Substitutions in a nanobody against a bacterial nucleotidyltransferase domain

The target is a bacterial polymerase beta nucleotidyltransferase domain-containing protein.

Target sequence: MNPANAHIDNQLRQVLERHPLIRLAILFGSVAKGTAGFESDLDLAVGAARPLTVQQMMALIEDLVEMSGRPIDLIDLSTVGEPLLGQIIAHGRRIIGSDTDYVNVVLKHIYNEADFVPLQKRILKERREAWIGK

Starting nanobody, numbered sequentially along the chain: QVQLQESGGGLVQAGGSLRLSCAASGTSDRIENMGWYRQAPGKERELVAGITDGGITKYADSVKGRFTISRDNAKNTVYLQMNSLKPEDTAVYYCAVIVLDRETYSRAYAYWGQGTQVTVSS

Backbone model:
């Protein structure tokens, strides 16, 4: 299990060296968990300073196809939404990226999940204002 | 969710020709790239030919001048015309496609066919 993870992680790092604008990469799904079968997807989420262009996405996925021979699911972290972003963070393994880049993605997820907090804050604000007036 | 249906493989004598086809179904998303890979026994899978939705092609050096890739975008079908076949071309040939999520452009998928055997006898 652990040697298989080290092998795929090194293969991914070699591919990502050819794509230097990518600052952060997170492997997720069954390959990351070590539960992948022969036909399981290679699920990879990547981030750069800006959203990837179509050309950049295509160049990367072609290299991933050649490296792995697997079906590929490639996601841009800068534009991905919920609930998928949360699943990537919860179950993924970081392949490349600084702690700062990773933490910024985690903070984005935390902020997204706080969408219910603004509604709760509005309700509490309205109750507080009514309470003060009473 | 994308299904790929390959056909056209078989047994052929050296110097002969085969035409492979692969039809993609099960997606409303635009298929960006289509291509053919092959894997011979004991070897790694290798790119044979690729074609973009705009018709830009690329070929492995070993097949240049002998193989021609084409696609019919209305049918989501890719073809490989293989001429002047050699025993070294014997392999399982796999269709592959790349689909970009048109709603967000934040996600891309690659899918593989089941493969079709091409055997070139000397």
């Amino acid at each position: 299990m652990n040697p298989a993870n080290a092998h795929i992680d090194n293969q991914l790092r070699q591919v990502l060296e050819r794509h230097p604008l990518i600052r952060l990469a997170i492997l997720f799904g069954s390959v990351a968990k070590g539960t992948a079968g022969f036909e399981s997807d290679l699920d990879l989420a990547v981030g750069a300073a800006r959203p990837l262009t179509v050309q950049q996405m295509m160049a990367l996925i072609e290299d991933l196809v050649e490296m792995s021979g697997r079906p590929i699911d490639l996601i841009d972290l800068s534009t991905v939404g919920e609930p998928l972003l949360g699943q990537i963070i919860a179950h993924g393994r970081r392949i490349i990226g600084s702690d700062t880049d990773y933490v910024n993605v985690v903070l984005k997820h935390i902020y997204n999940e706080a969408d219910f907090v603004p509604l709760q804050k509005r309700i509490l604000k309205e109750r507080r204002e009514a309470w003060i007036g009473k | 969710q994308v299904q790929l249906q390959e056909s056209g493989g078989g047994l052929v004598q050296a110097g002969g020709s085969l035409r492979l086809s692969c039809a993609a179904s099960g997606t409303s998303d635009r298929i960006e790239n289509m291509g053919w890979y092959r894997q011979a026994p004991g070897k790694e899978r290798e790119l044979v030919a690729g074609i973009t939705d705009g018709g830009i092609t690329k070929y492995a050096d070993s097949v240049k001048g002998r193989f021609t890739i084409s696609r019919d975008n209305a049918k989501n079908t890719v073809y490989l015309q293989m001429n002047s076949l050699k025993p070294e071309d014997t392999a399982v040939y796999y269709c592959a496609v790349i689909v970009l999520d048109r709603e967000t452009y934040s996600r891309a998928y690659a899918y593989w066919g089941q493969g079709t055997q091409v055997t070139v006898s000397s």

Nothing here was measured: every structure and every effect on binding is a model's prediction.

The first trial makes two substitutions in the nanobody's CDR3 loop, Y105F and Y109I. Y105 rests against the target's V54, and Y109 against its D73. The modelled interaction gets weaker. F105 still meets V54, but I109 only grazes the target's I61, I72 and D73. Poorer packing at 109 may be responsible, although the two substitutions cannot be judged separately.

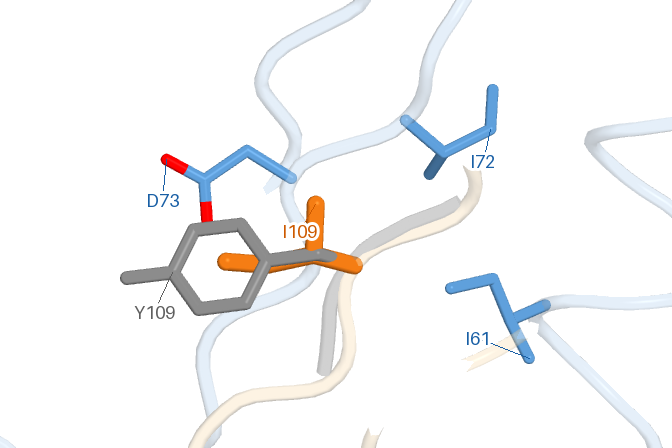
Y109I beside target I61, I72 and D73, with the old side chain gray, the new one orange and the target's residues blue. In every panel, a dashed line is a polar contact in that particular model; the description keeps to bonds found in a majority of the models.

Trial 2 tests S106R in CDR3. The serine lies against the target's T79 and makes a backbone-to-backbone hydrogen bond with its D76. Predicted affinity falls sharply. Yet the arginine keeps both contacts, adds a salt bridge to D76, touches the target's P51 and hydrogen-bonds to the backbone of its L52. These contacts do not explain the loss; perhaps a large side chain is costly to accommodate here.

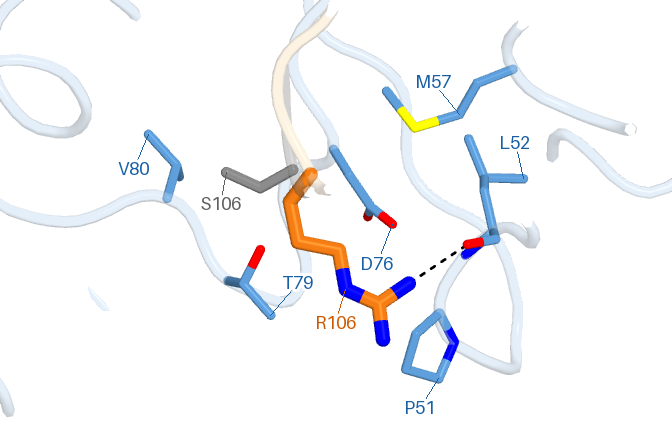
S106R with target P51, L52, M57, D76, T79 and V80.

In trial 3, E32K reverses the charge of a CDR1 residue that leans on the target's helical M58. The result is a predicted loss. The lysine leaves M58 and only brushes the target's E62 and V65, so it seems to give up packing without finding a salt bridge in return.

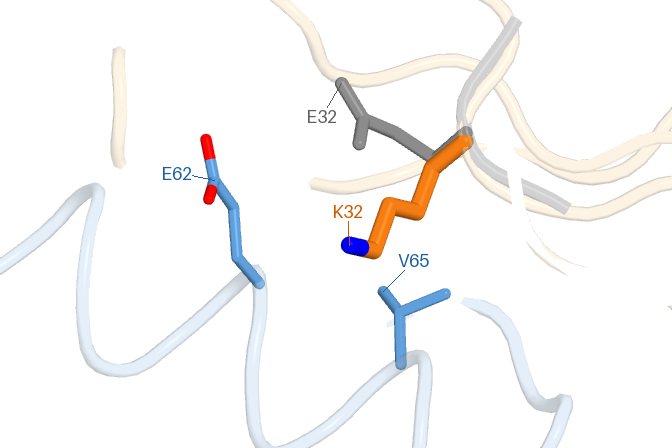
E32K near target E62 and V65, with the old binder laid onto the new pose.

Trial 4 combines R107I and A108W in CDR3. R107 forms a salt bridge with the target's D73 and lies against its I75, while A108 pairs its backbone with the target's L74, all on one strand. The modelled interaction gets much weaker. No reliable pose emerges, and the cause could be the missing charge, the bulky tryptophan or both.

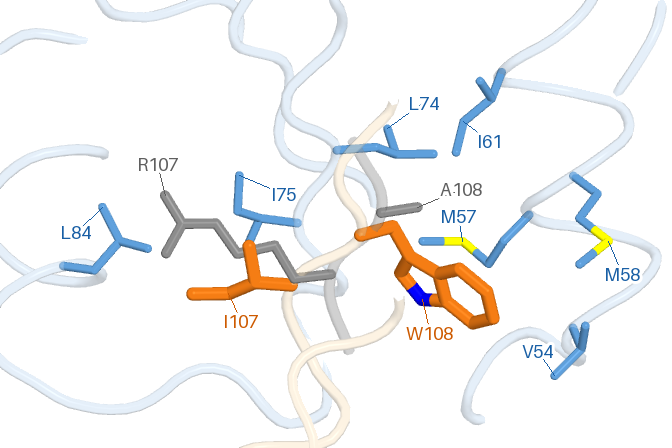
R107I and A108W with target V54, M57, M58, I61, L74, I75 and L84.

Trial 5 pairs S106G with A110F, again in CDR3. S106 contacts the target's D76 and T79; A110 touches its I61 and I72 and shares a backbone hydrogen bond with I72. Predicted affinity rises, and this design becomes the running best. Both backbone bonds survive, the glycine gives up the T79 contact, and the phenylalanine extends to the target's V65. Elsewhere, the nanobody's E32 reaches target V54 and the backbone of Y105 bonds to target T79, while framework W112 loses its hydrogen bonds to the backbone of target G69 and R70. The ring plausibly covers more hydrophobic surface, but the glycine may share the credit.

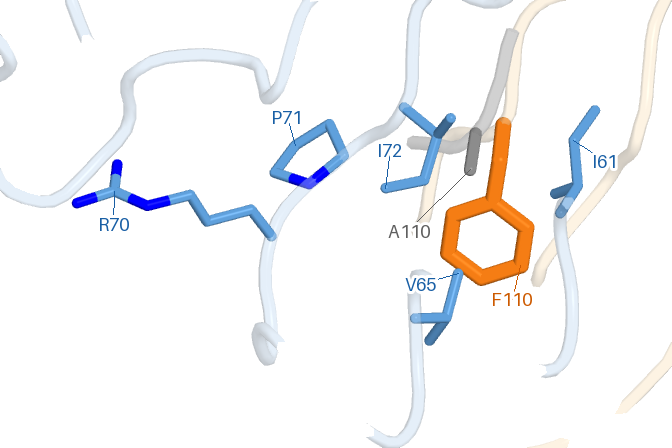
A110F with target I61, V65, R70, P71 and I72.

Trial 6 introduces N33L in CDR1 together with R107N. N33 sits against the target's M58, and R107, still paired with D73, now touches the target's L84 as well as I75. A large predicted loss follows. The complex cannot be placed with confidence. Asparagine cannot form the salt bridge, which may matter, but the effect of N33L is unresolved.

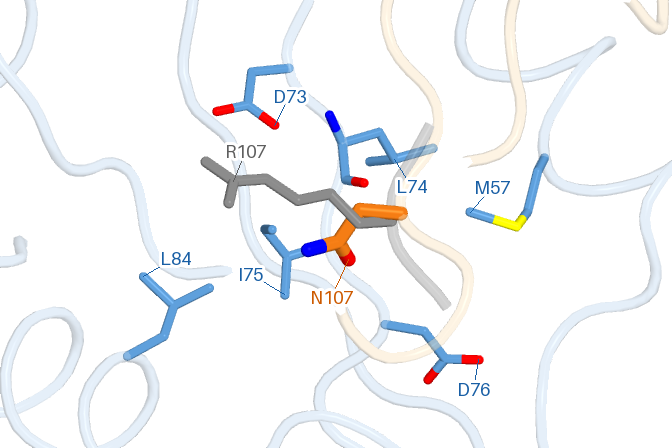
R107N, laid onto the earlier design's pose, with target M57, D73, L74, I75, D76 and L84.

Trial 7 makes R107Y alone, replacing the arginine that spans the target's D73, I75 and L84. Predicted affinity falls steeply. The tyrosine lies against D73 and I75 but lacks the salt bridge and the L84 contact, suggesting that a large ring is no substitute for a long, charged side chain.

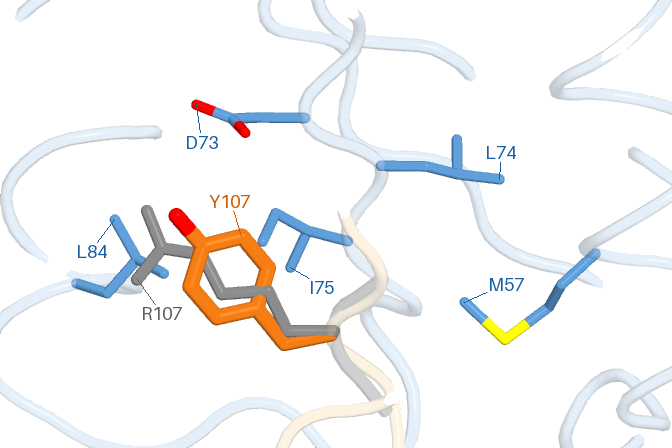
R107Y with target M57, D73, L74, I75 and L84.

In trial 8, K58S shortens a CDR2 lysine that forms a salt bridge with E62 on the target's helix. The modelled interaction weakens. Short and uncharged, the serine makes no lasting contact with the target, so the lost ion pair is the likely cause.

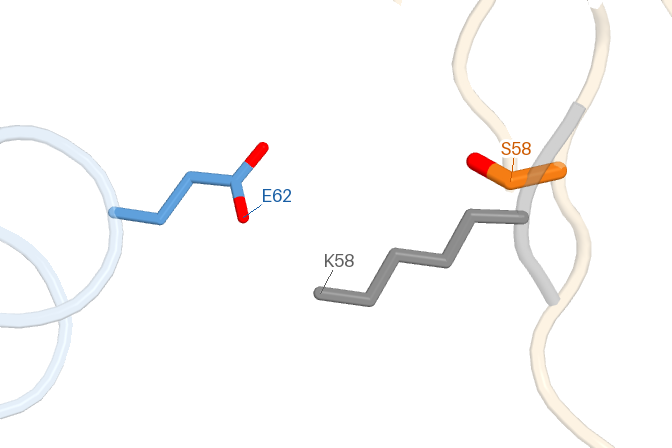
K58S with target E62.

Trial 9 tests R107H, exchanging the partner of the target's D73, I75 and L84 for a shorter polar ring. This brings a predicted loss, milder than with tyrosine. The histidine hydrogen-bonds to D73 and stays against I75, which probably replaces part of what the arginine supplies.

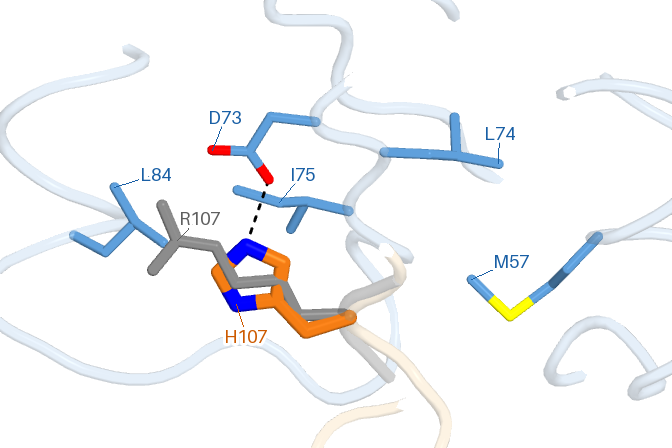
R107H with target M57, D73, L74, I75 and L84.

Trial 10 applies R107I by itself to the same arginine, with its salt bridge to target D73 and its packing on I75 and L84. The modelled interaction is far weaker. No dependable pose is found, perhaps because isoleucine offers the aspartate no polar partner. Since R107I alone is so damaging here, trial 4 says little about tryptophan at 108.

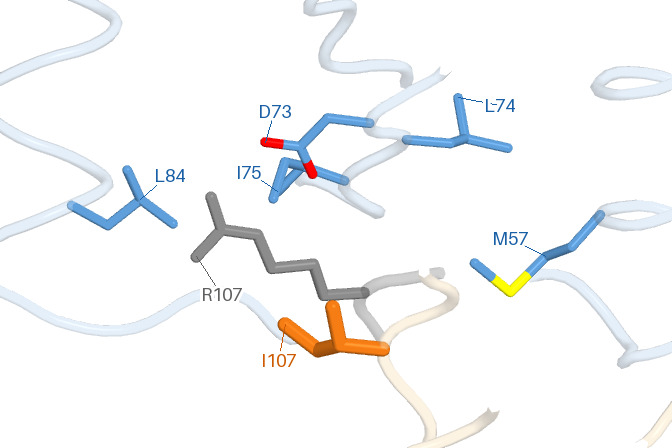
R107I, laid onto the earlier design's pose, with target M57, D73, L74, I75 and L84.

Trial 11 makes Y105P in CDR3. The tyrosine rests on the target's loop residue T79 and hydrogen-bonds to it through its own backbone. There is a predicted gain, and Y105P joins the running best. The proline keeps the hydrogen bond but not the packing, so added contact is not the explanation. Its restricted backbone may help hold CDR3 in a suitable shape.

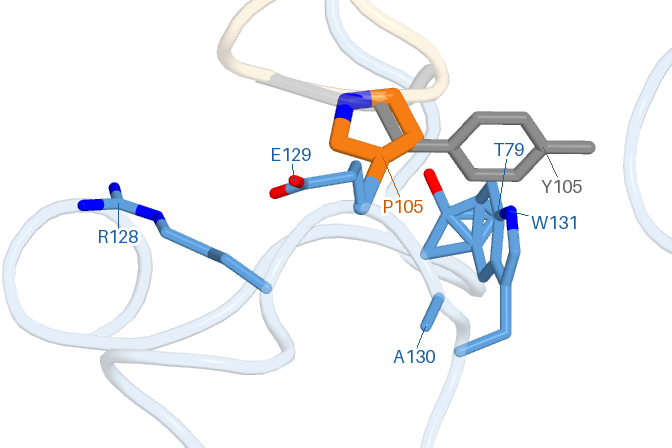
Y105P with target T79, R128, E129, A130 and W131.

In trial 12, R107S puts a small polar residue in place of the arginine that contacts the target's D73 and I75. Predicted affinity drops a long way. The pose is too uncertain to read, but serine is presumably too short to supply either the packing or a good bond to D73.

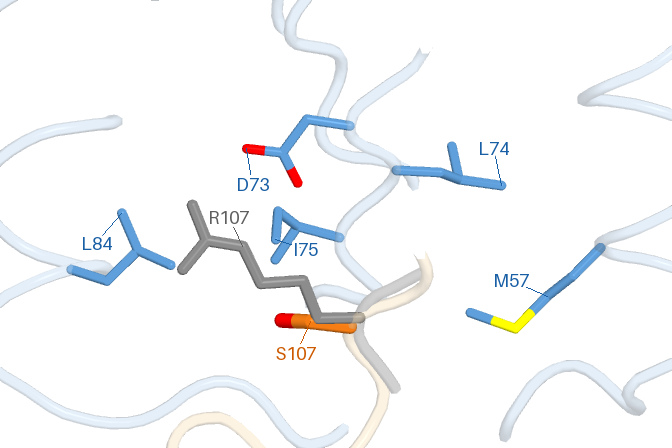
R107S with target M57, D73, L74, I75 and L84.

Trial 13 tests R107L, a hydrophobic replacement at the same site beside target D73 and I75. The modelled interaction gets weaker, though less so than with isoleucine. The leucine touches both residues without a salt bridge, while the nanobody's L100 leaves target V54 and P105 loses its bond to target T79. Packing alone apparently recovers only part of the arginine's contribution; the contacts do not show why leucine fares better than isoleucine or tyrosine.

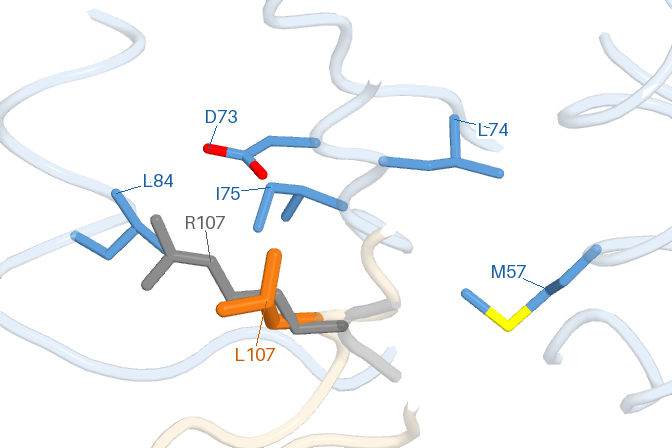
R107L with target M57, D73, L74, I75 and L84.

Trial 14, R102D, reverses the charge of a CDR3 residue that has no stable contact with the target. Predicted affinity is essentially unchanged, and the running best stays. The aspartate finds no partner either, as expected for a position outside the interface.

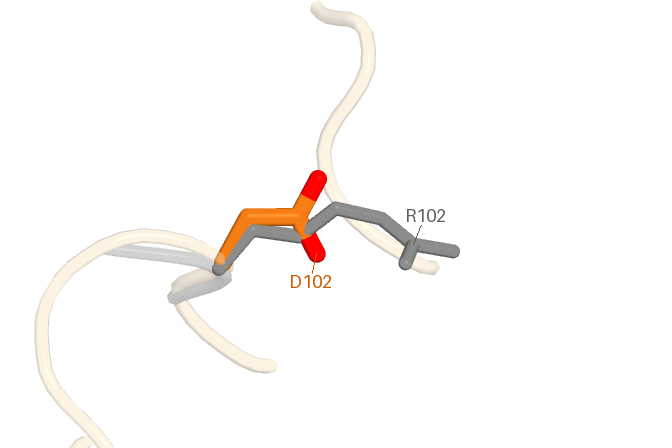
R102D, with no target residue close enough to be drawn.

Trial 15 makes G106I, adding a branched side chain where glycine contributes only a backbone bond to the target's D76. The predicted loss is large. The isoleucine keeps that bond, presses against D76 and T79, and hydrogen-bonds to T79 through its backbone. The nanobody's P105 trades its own bond with T79 for contact with target I75 and V80, and E32 leaves target V54. As with arginine at 106, more contacts accompany a poorer prediction, suggesting that bulk here disturbs how the loop sits.

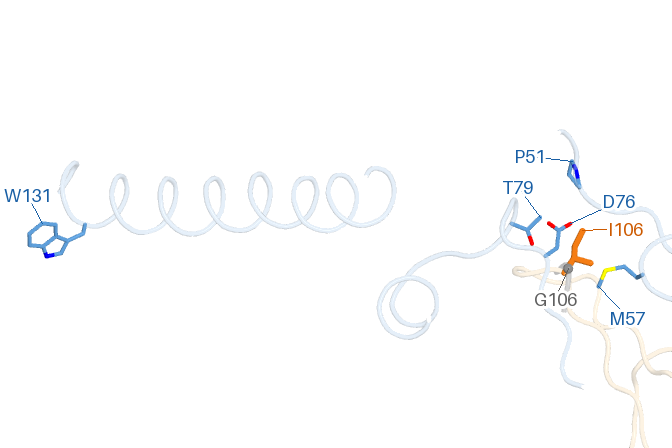
G106I with target P51, M57, D76, T79 and W131.

Trial 16 tests A108L, enlarging the alanine whose backbone pairs with the target's L74. The modelled interaction gets stronger, and the substitution is kept. The leucine preserves the backbone bond and reaches M57 and I61 on the target's helix. Burying this hydrophobic surface probably outweighs the contacts lost between the nanobody's N33 and target M58, and between L100 and target V54.

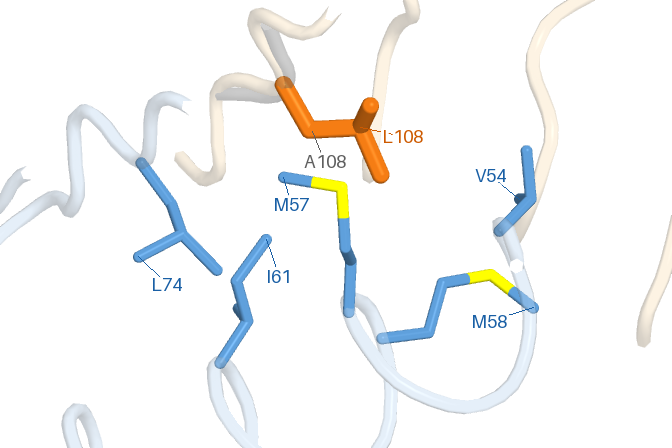
A108L with target V54, M57, M58, I61 and L74.

The best design overall carries Y105P, S106G, A108L and A110F. Its predicted affinity is far above that of the starting nanobody, and its interface is modelled with confidence.

Final sequence: QVQLQESGGGLVQAGGSLRLSCAASGTSDRIENMGWYRQAPGKERELVAGITDGGITKYADSVKGRFTISRDNAKNTVYLQMNSLKPEDTAVYYCAVIVLDRETPGRLYFYWGQGTQVTVSS

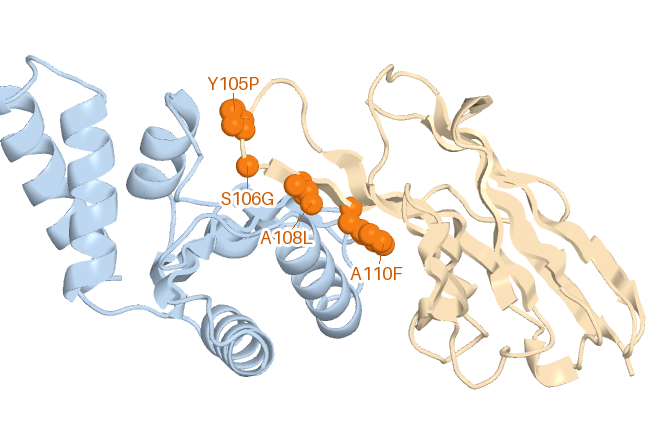
The whole final complex, with the target pale blue, the nanobody pale orange and the side chains that differ from the start as orange spheres.

The predictions favor a CDR3 that runs along the target's strand, with nanobody positions 106, 108 and 110 bonding backbone to backbone with D76, L74 and I72. Leucine at 108 and phenylalanine at 110 (tested only together with G106) supply hydrophobic cover for the target's M57, I61 and V65. The nanobody's I98, Y37 and W112 also pack against this helix, although they were never varied. Position 107 is best as arginine, paired with target D73, and position 58 as lysine, paired with target E62. Proline suits 105 and a small residue suits 106, while Y109 and E32 are worth retaining. The models argue against bulk at 106, a lysine at 32 and the removal of either salt bridge.